# Designing a minibinder against General stress protein 26

The target is General stress protein 26 from Actinomycetes, possibly a single domain of it.

Target sequence: MAEQDQLKKVVDIISGSRFAMVTSRTADGHLVSRPLSLQETEFDGDLWFFVDRQADLLVQITMDPRVNVSVTGDGSWVSVAGRAEVVQDEAKAQELWNPYVAAWFAAEGSTDADAKDAGPAELGAVLVKVDGDTAEYWQSSGKVATAVSLVKARLTGGGATVTGENEVVELP

Starting binder: RKKKTPEERAEFEEFRAAARARLKSLGASEKTIETALFILDQRFKSTGSGEFDSDESLAEMIEAFERARRR

Here is the predicted structure of the unmutated complex.
């Protein structure tokens, strides 16, 4: 089906990227962005990030969860509109935690071999989930924006079907 | 980094209770309050003795909450 192919394209672009720009709203109303490391999972519409516990993003998303996640690939781009939340689930954090993330957070502090065994809380990493609502993607060869519903991906074939070159899909 | 004193930890717990009450009085949901307090907990743990600025931290939370309510 055409929408499943579009969704697979979004998945491929996201999975091929290690970083995303995450845009949030500041307390004084500005939209600001920063790069965050995408956590490798089977993409199901949720995007996962470990965020420094001192980052302004944590307060911003807690008070206003609306975010955009933009991903740039080689000749391709994805924009995900969604809602972010801080996740206080130690089991999920441990599931996603890995030596590369641990090394990245440890690098700001002292070099310590024991840091490789440290958990998220010990290294100041807070888990954030972005619940993606819609995604748009572009490819340089096509030059056509295509929107796909990320909610539909989770339901495997439910909801509205999108066809054509320039469509935006909203699901209930 | 200097380890926090028992006095500083007690002060943080008093601050934490005041922050909860303040956000509740402003109409924040229990979920928003619990998440805000979690962030404060993480930030307190990440700073050394004398480095946590409770006034600045609470002001940040309140300003962000009030801005979001106007939407």
């Amino acid at each position: 089906m055409a929408e499943q192919d579009q969704l697979k394209k979004v998945v491929d672009i996201i999975s091929g990227s290690r970083f995303a720009m995450v845009t949030s709203r500041t307390a004084d109303g500005h939209l600001v962005s920063r790069p965050l490391s995408l956590q490798e999972t089977e993409f199901d519409g949720d995007l996962w990030f470990f965020v420094d516990r001192q980052a302004d993003l944590l307060v911003q998303i807690t008070m206003d969860p609306r975010v955009n996640v933009s991903v740039t690939g080689d000749g391709s781009w994805v924009s995900v509109a969604g809602r972010a939340e801080v996740v206080q689930d130690e089991a999920k954090a441990q599931e996603l935690w890995n030596p590369y993330v641990a090394a990245w957070f440890a690098a700001e502090g002292s070099t310590d071999a024991d840091a490789k065994d440290a958990g998220p809380a010990e290294l100041g990493a807070v888990l954030v989930k972005v619940d993606g609502d819609t995604a748009e993607y572009w490819q340089s060869s096509g030059k056509v924006a295509t929107a796909v519903s990320l909610v539909k991906a989770r339901l495997t074939g439910g909801g509205a079907t999108v066809t054509g070159e320039n469509e935006v899909v909203e699901l209930p | 980094r200097k380890k926090k004193t028992p006095e500083e930890r007690a002060e943080f717990e008093e601050f934490r209770a005041a922050a909860r009450a303040r956000l509740k009085s402003l109409g924040a949901s229990e979920k928003t309050i619990e998440t805000a307090l979690f962030i404060l907990d993480q930030r307190f743990k990440s700073t050394g003795s004398g480095e946590f600025d409770s006034d600045e931290s609470l002001a940040e939370m309140i300003e962000a909450f009030e801005r979001a309510r106007r939407r």

All structures and binding effects here are computed, not measured, and may be mistaken.

## Step 1: T32I/E60L

Binder Thr32, in helix 2, touches target Met63. Binder Glu60, in helix 3, rests on target Val59, near the like charge of Asp56. T32I/E60L is predicted to outperform the starting design and becomes the template, the best design so far.

Both new residues keep the old packing partners, while binder Arg43 trades its contacts with Arg53, Gln54 and Ala55 for a salt bridge to Asp56. Less repulsion and more hydrophobic packing probably help, though the replacements cannot be credited separately.

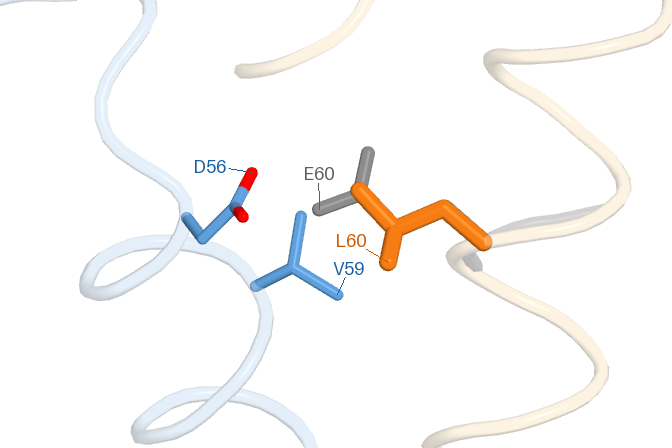
E60L beside target Asp56 and Val59, with the old side chain gray, the new one orange and target residues blue. Only one of the repeated predictions is pictured each time, with dashes for its possible hydrogen bonds; a bond that most other predictions lack is treated as absent in the text.

## Step 2: S46A

Binder Ser46, in helix 2, lies against target Arg53 and Gln54. The binder bearing S46A is predicted to engage the target far less tightly, so the template stays.

Alanine keeps both contacts, and binder Ala64 loses target Ala27. These small changes do not explain so large a drop.

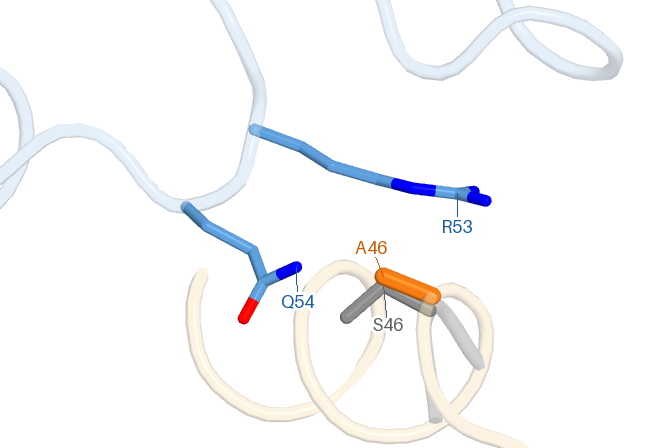
S46A beside target Arg53 and Gln54.

## Step 3: I39E/L60R

Binder Ile39, in helix 2, contacts target Leu58 and Val59, and binder Leu60 also meets Val59. Variant I39E/L60R behaves in the model as a severely compromised binder and is dropped.

No reliable bound arrangement emerges. The likely problem is the cost of placing charges against a hydrophobic patch.

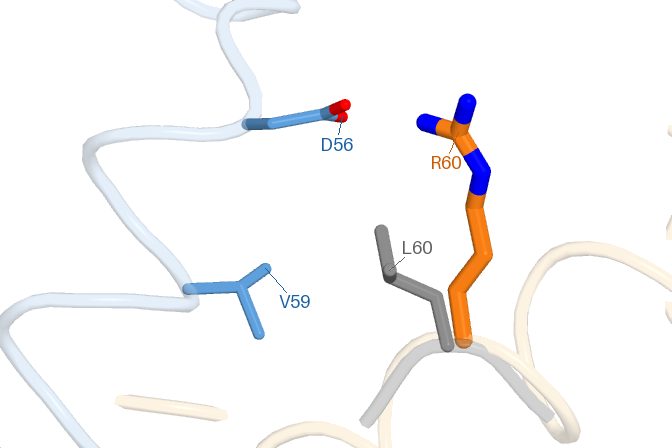
L60R laid onto the template's pose, with target Asp56 and Val59.

## Step 4: S46G/E63R

Binder Ser46 sits against target Arg53 and Gln54, and binder Glu63, in helix 3, against target Ala27. S46G/E63R outperforms the template in the prediction and replaces it.

Gly46 and binder Arg43 form backbone hydrogen bonds with Gln54, while Arg63 only grazes Ala27. Binder Gln42 also reaches Val126, and binder Arg67 bonds to the Asp28 backbone. Glycine may let the backbones approach, and arginine may suit the nearby acidic Asp28, but neither is tested alone.

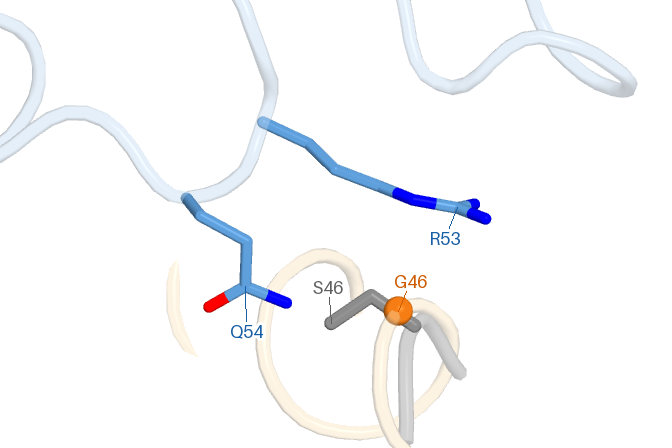
S46G beside target Arg53 and Gln54.

## Step 5: M61K/R67L

In helix 3, binder Met61 covers target Val59 and Met63. Binder Arg67 touches target Ala27 and Gly29 and hydrogen-bonds to the backbone of Ala27 and Asp28. With M61K/R67L, the binder is expected to hold the target much less tightly, and the template stands.

The model cannot place this variant with confidence. Lysine brings charge to a nonpolar surface, and leucine's side chain cannot donate hydrogen bonds, so either could be responsible.

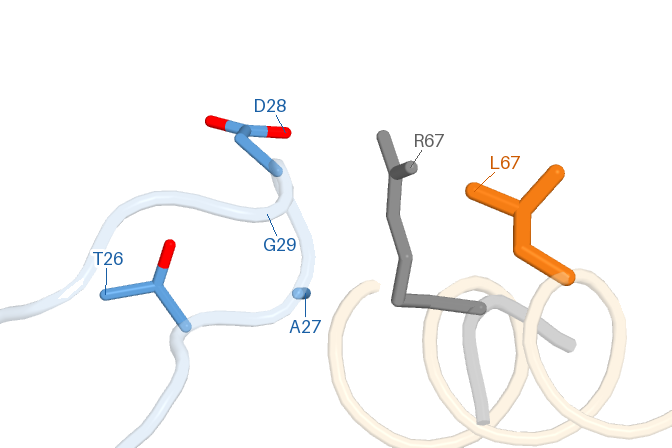
R67L laid onto the template's pose, with target Thr26, Ala27, Asp28 and Gly29.

## Step 6: G46D/L60I

Binder Gly46 bonds through its backbone to target Gln54, and binder Leu60 leans on target Val59. G46D/L60I is modelled as a much poorer binder and is set aside.

Asp46 gains a salt bridge to Arg53 and a hydrogen bond to Gln54. However, Ile60 has no stable contact, and binder Arg43 loses its Asp56 salt bridge. The new interactions apparently fail to repay these losses.

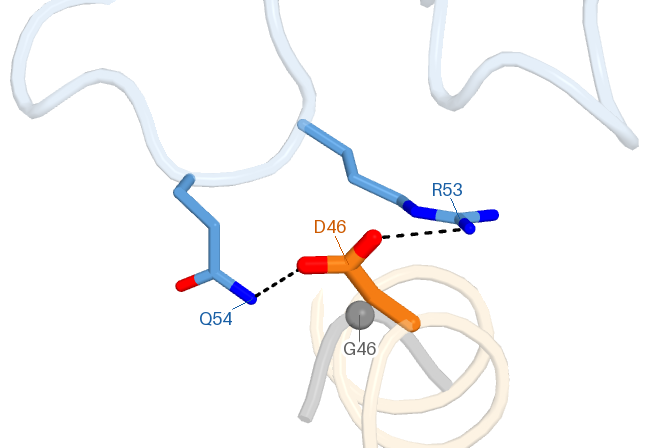
G46D beside target Arg53 and Gln54.

## Step 7: F38L/A68N

Binder Phe38, in helix 2, lies on target Val86 and Gln88, and binder Ala68, in helix 3, touches target Asp64. F38L/A68N is predicted to underperform the template by a wide margin and is discarded.

Its position on the target is uncertain. Leucine may cover less surface than the ring does, or asparagine may crowd a site that suits alanine.

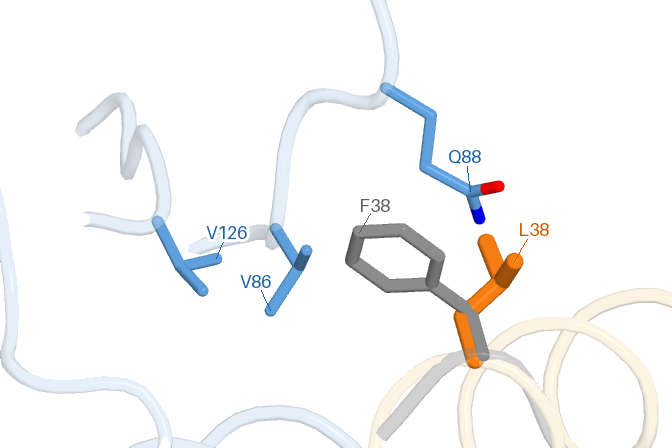
F38L laid onto the template's pose, with target Val86, Gln88 and Val126.

## Step 8: A64T

Binder Ala64, in helix 3, sits between target Ala27 and Met63. The binder bearing A64T is predicted to engage about as tightly as the template, which is retained.

Threonine exchanges Ala27 for Val59, and binder Arg67 loses its bonds to the Ala27 and Asp28 backbone. A modestly larger residue seems tolerable, with gains and losses perhaps cancelling.

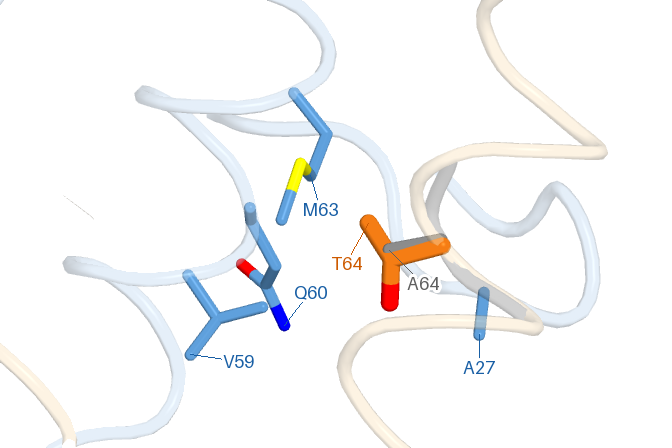
A64T among target Ala27, Val59, Gln60 and Met63.

## Step 9: R1M/A64N

Binder Arg1, in the N-terminal loop, brushes target Ser110 and Asp112, while binder Ala64 touches Ala27 and Met63. Variant R1M/A64N behaves computationally as a badly weakened binder and is not kept.

Met1 makes no lasting contact. Asn64 adds Val59, but the salt bridges from binder Lys31 to target Glu85 and binder Arg43 to target Asp56 disappear. A polar amide may fit this nonpolar site poorly and shift the binder.

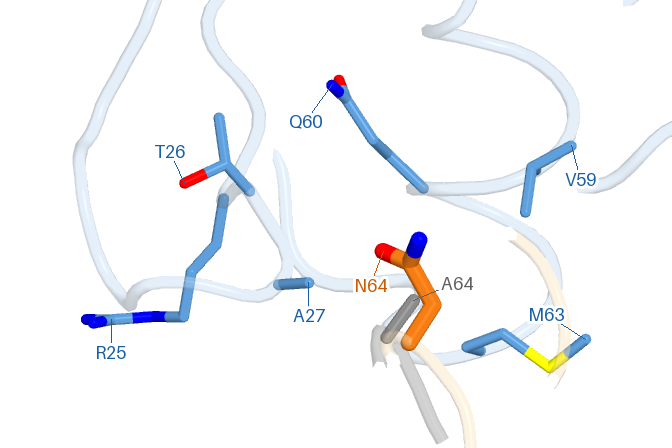
A64N among target Arg25, Thr26, Ala27, Val59, Gln60 and Met63.

## Step 10: Q42E/A64D

Binder Gln42, in helix 2, contacts target Arg53 and Val126, and binder Ala64 contacts Ala27 and Met63. Q42E/A64D falls far below the template in the prediction, leaving it in place.

Salt bridges form from Glu42 to Arg53 and from binder Arg67 to Asp28. Yet Asp64 trades Met63 for Val59, and binder Arg43 loses its bonds to Gln54 and Asp56. Stripping water from the new carboxylates may add to the cost.

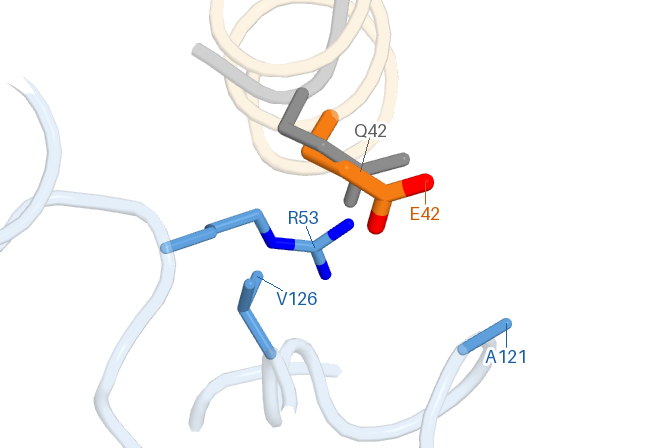
Q42E beside target Arg53, Ala121 and Val126.

## Step 11: R1G

Binder Arg1 only skims target Ser110 and Asp112. With R1G, predicted binding is about as tight as before, and the template is unchanged.

Glycine makes no persistent contact, so this side chain seems dispensable. That points to Asn64 as the likelier cause in step 9.

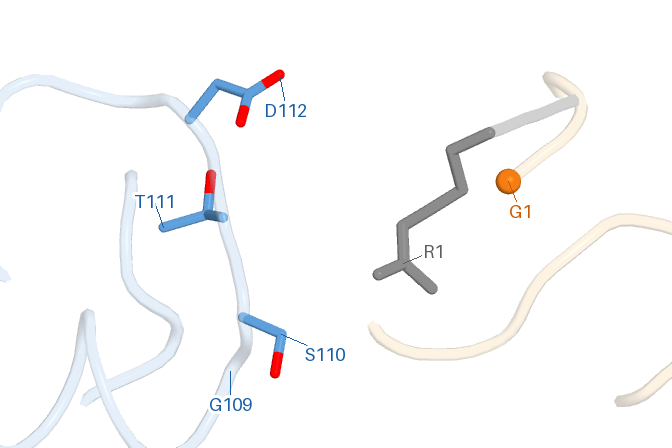
R1G near target Gly109, Ser110, Thr111 and Asp112.

## Step 12: K45E/G46Y

In helix 2, binder Lys45 grazes target Arg53, and binder Gly46 bonds to target Gln54. K45E/G46Y is modelled as a greatly impaired binder and is dropped.

Glu45 finds no steady partner. Tyr46 rests on Arg53, but the backbone bonds from binder positions 43 and 46 to Gln54 vanish. The ring may hold the two backbones apart.

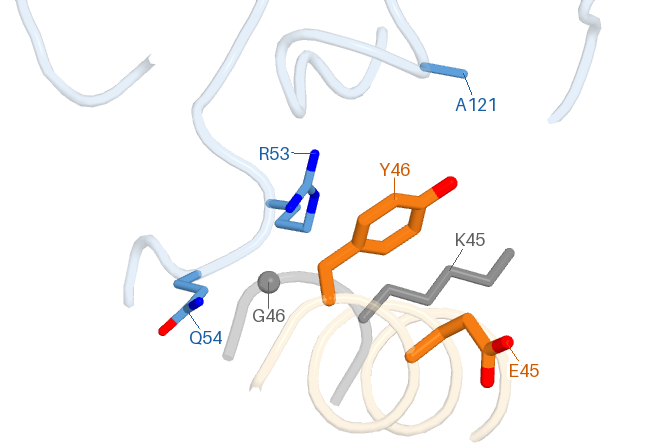
G46Y and K45E near target Arg53, Gln54 and Ala121.

## Step 13: F65Y

Binder Phe65, in helix 3, lies against target Met63. F65Y is predicted to outperform the template and takes its place.

Tyrosine keeps that contact, and binder Arg67 loses its bond to the Ala27 backbone. The contacts do not account for the gain, although the hydroxyl might suit a partly exposed ring.

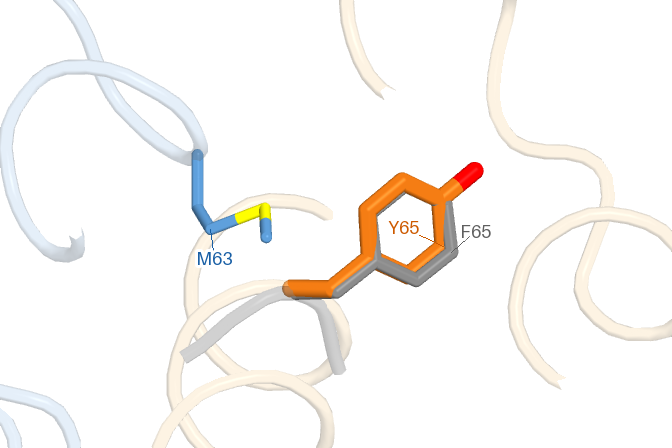
F65Y beside target Met63.

## Step 14: Q42D

Binder Gln42 spans target Arg53 and Val126. The binder bearing Q42D is expected to engage less tightly, so the template stays.

Aspartate gains a salt bridge and a backbone hydrogen bond with Arg53 but no longer reaches Val126. Binder Arg43 shifts from Gln54 and Asp56 to the backbone of Arg53 and Ala55. As with glutamate in step 10, pairing with Arg53 may disturb a better arrangement next door.

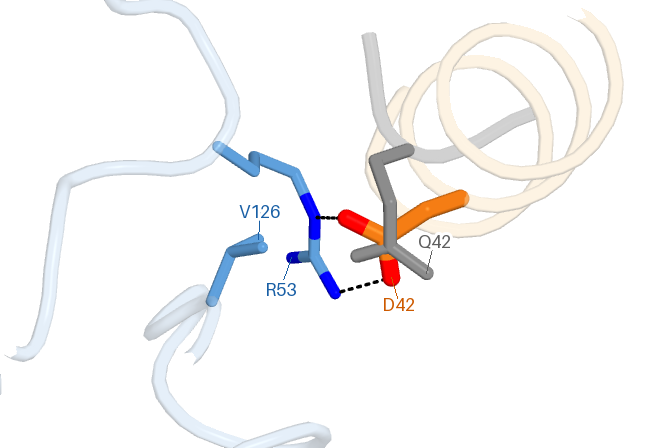
Q42D beside target Arg53 and Val126.

## Step 15: Q42W/M61I

Binder Gln42 touches target Arg53 and Val126, and binder Met61 touches target Val59 and Met63. Variant Q42W/M61I behaves in the model as a far weaker binder and is set aside.

No dependable complex is predicted. Tryptophan may be too bulky, or branched isoleucine may lack methionine's flexible reach.

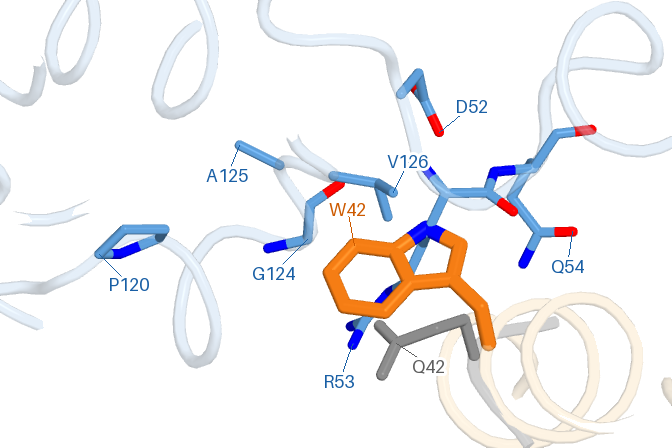
Q42W laid onto the template's pose, with target Asp52, Arg53, Gln54, Pro120, Gly124, Ala125 and Val126.

## Step 16: A64D/R67K

Binder Ala64 meets target Ala27 and Met63. Binder Arg67 bonds to the target's Asp28 backbone and touches Gly29, near the like charge of Arg25. A64D/R67K is predicted to underperform the template greatly and is not adopted.

Lys67 forms a salt bridge with Asp28, but Asp64 and binder Ile32 both lose Met63, and binder Arg43 loses its Gln54 bonds. Both Asp64 variants fare poorly, suggesting that charge is unwelcome here, though neither isolates it.

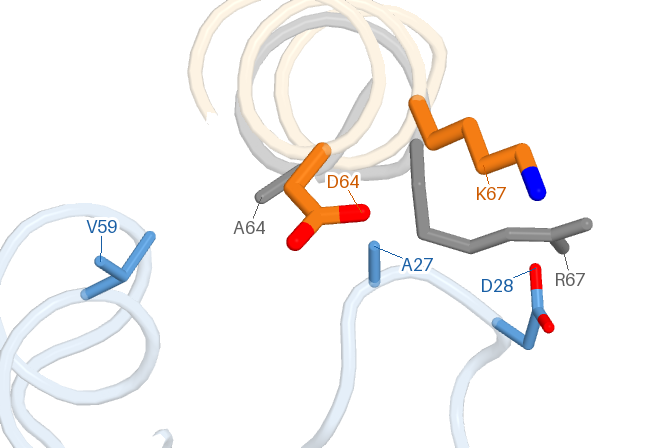
R67K and A64D near target Ala27, Asp28 and Val59, with the old binder laid onto the new pose.

## The final design

The best design carries T32I/S46G/E60L/E63R/F65Y. It is predicted to bind far better than the starting design, with a confidently modelled interface.

Final binder: RKKKTPEERAEFEEFRAAARARLKSLGASEKIIETALFILDQRFKGTGSGEFDSDESLALMIRAYERARRR

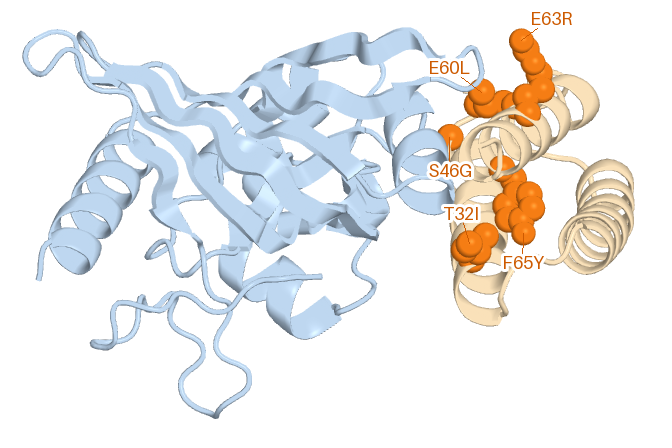
The final complex, with the target pale blue, the binder pale orange and side chains that differ from the start as orange spheres.

## What this target wants

The predictions favor hydrophobic cover over the target's Leu58, Val59 and Met63, supplied by binder Ile32, Ile39, Leu60, Met61 and Tyr65. Binder position 64 suits a small, uncharged residue such as alanine or threonine. Binder Thr35 and Phe38 extend the packing to target Val86, and Ala68 rests on target Asp64.

Around target Arg53 and Gln54, the models favor neutral glutamine at binder position 42 and glycine at 46. Salt bridges join binder Lys31, Arg43 and Arg63 to target Glu85, Asp56 and Asp28, respectively, while binder Arg67 bonds to the Asp28 backbone.

The predictions argue against charge on the hydrophobic patch, bulk at binder positions 42 and 46, and acids that pair with target Arg53 at the expense of binder Arg43's contacts. Most of these warnings rest on paired replacements, so the blame on any one residue is tentative.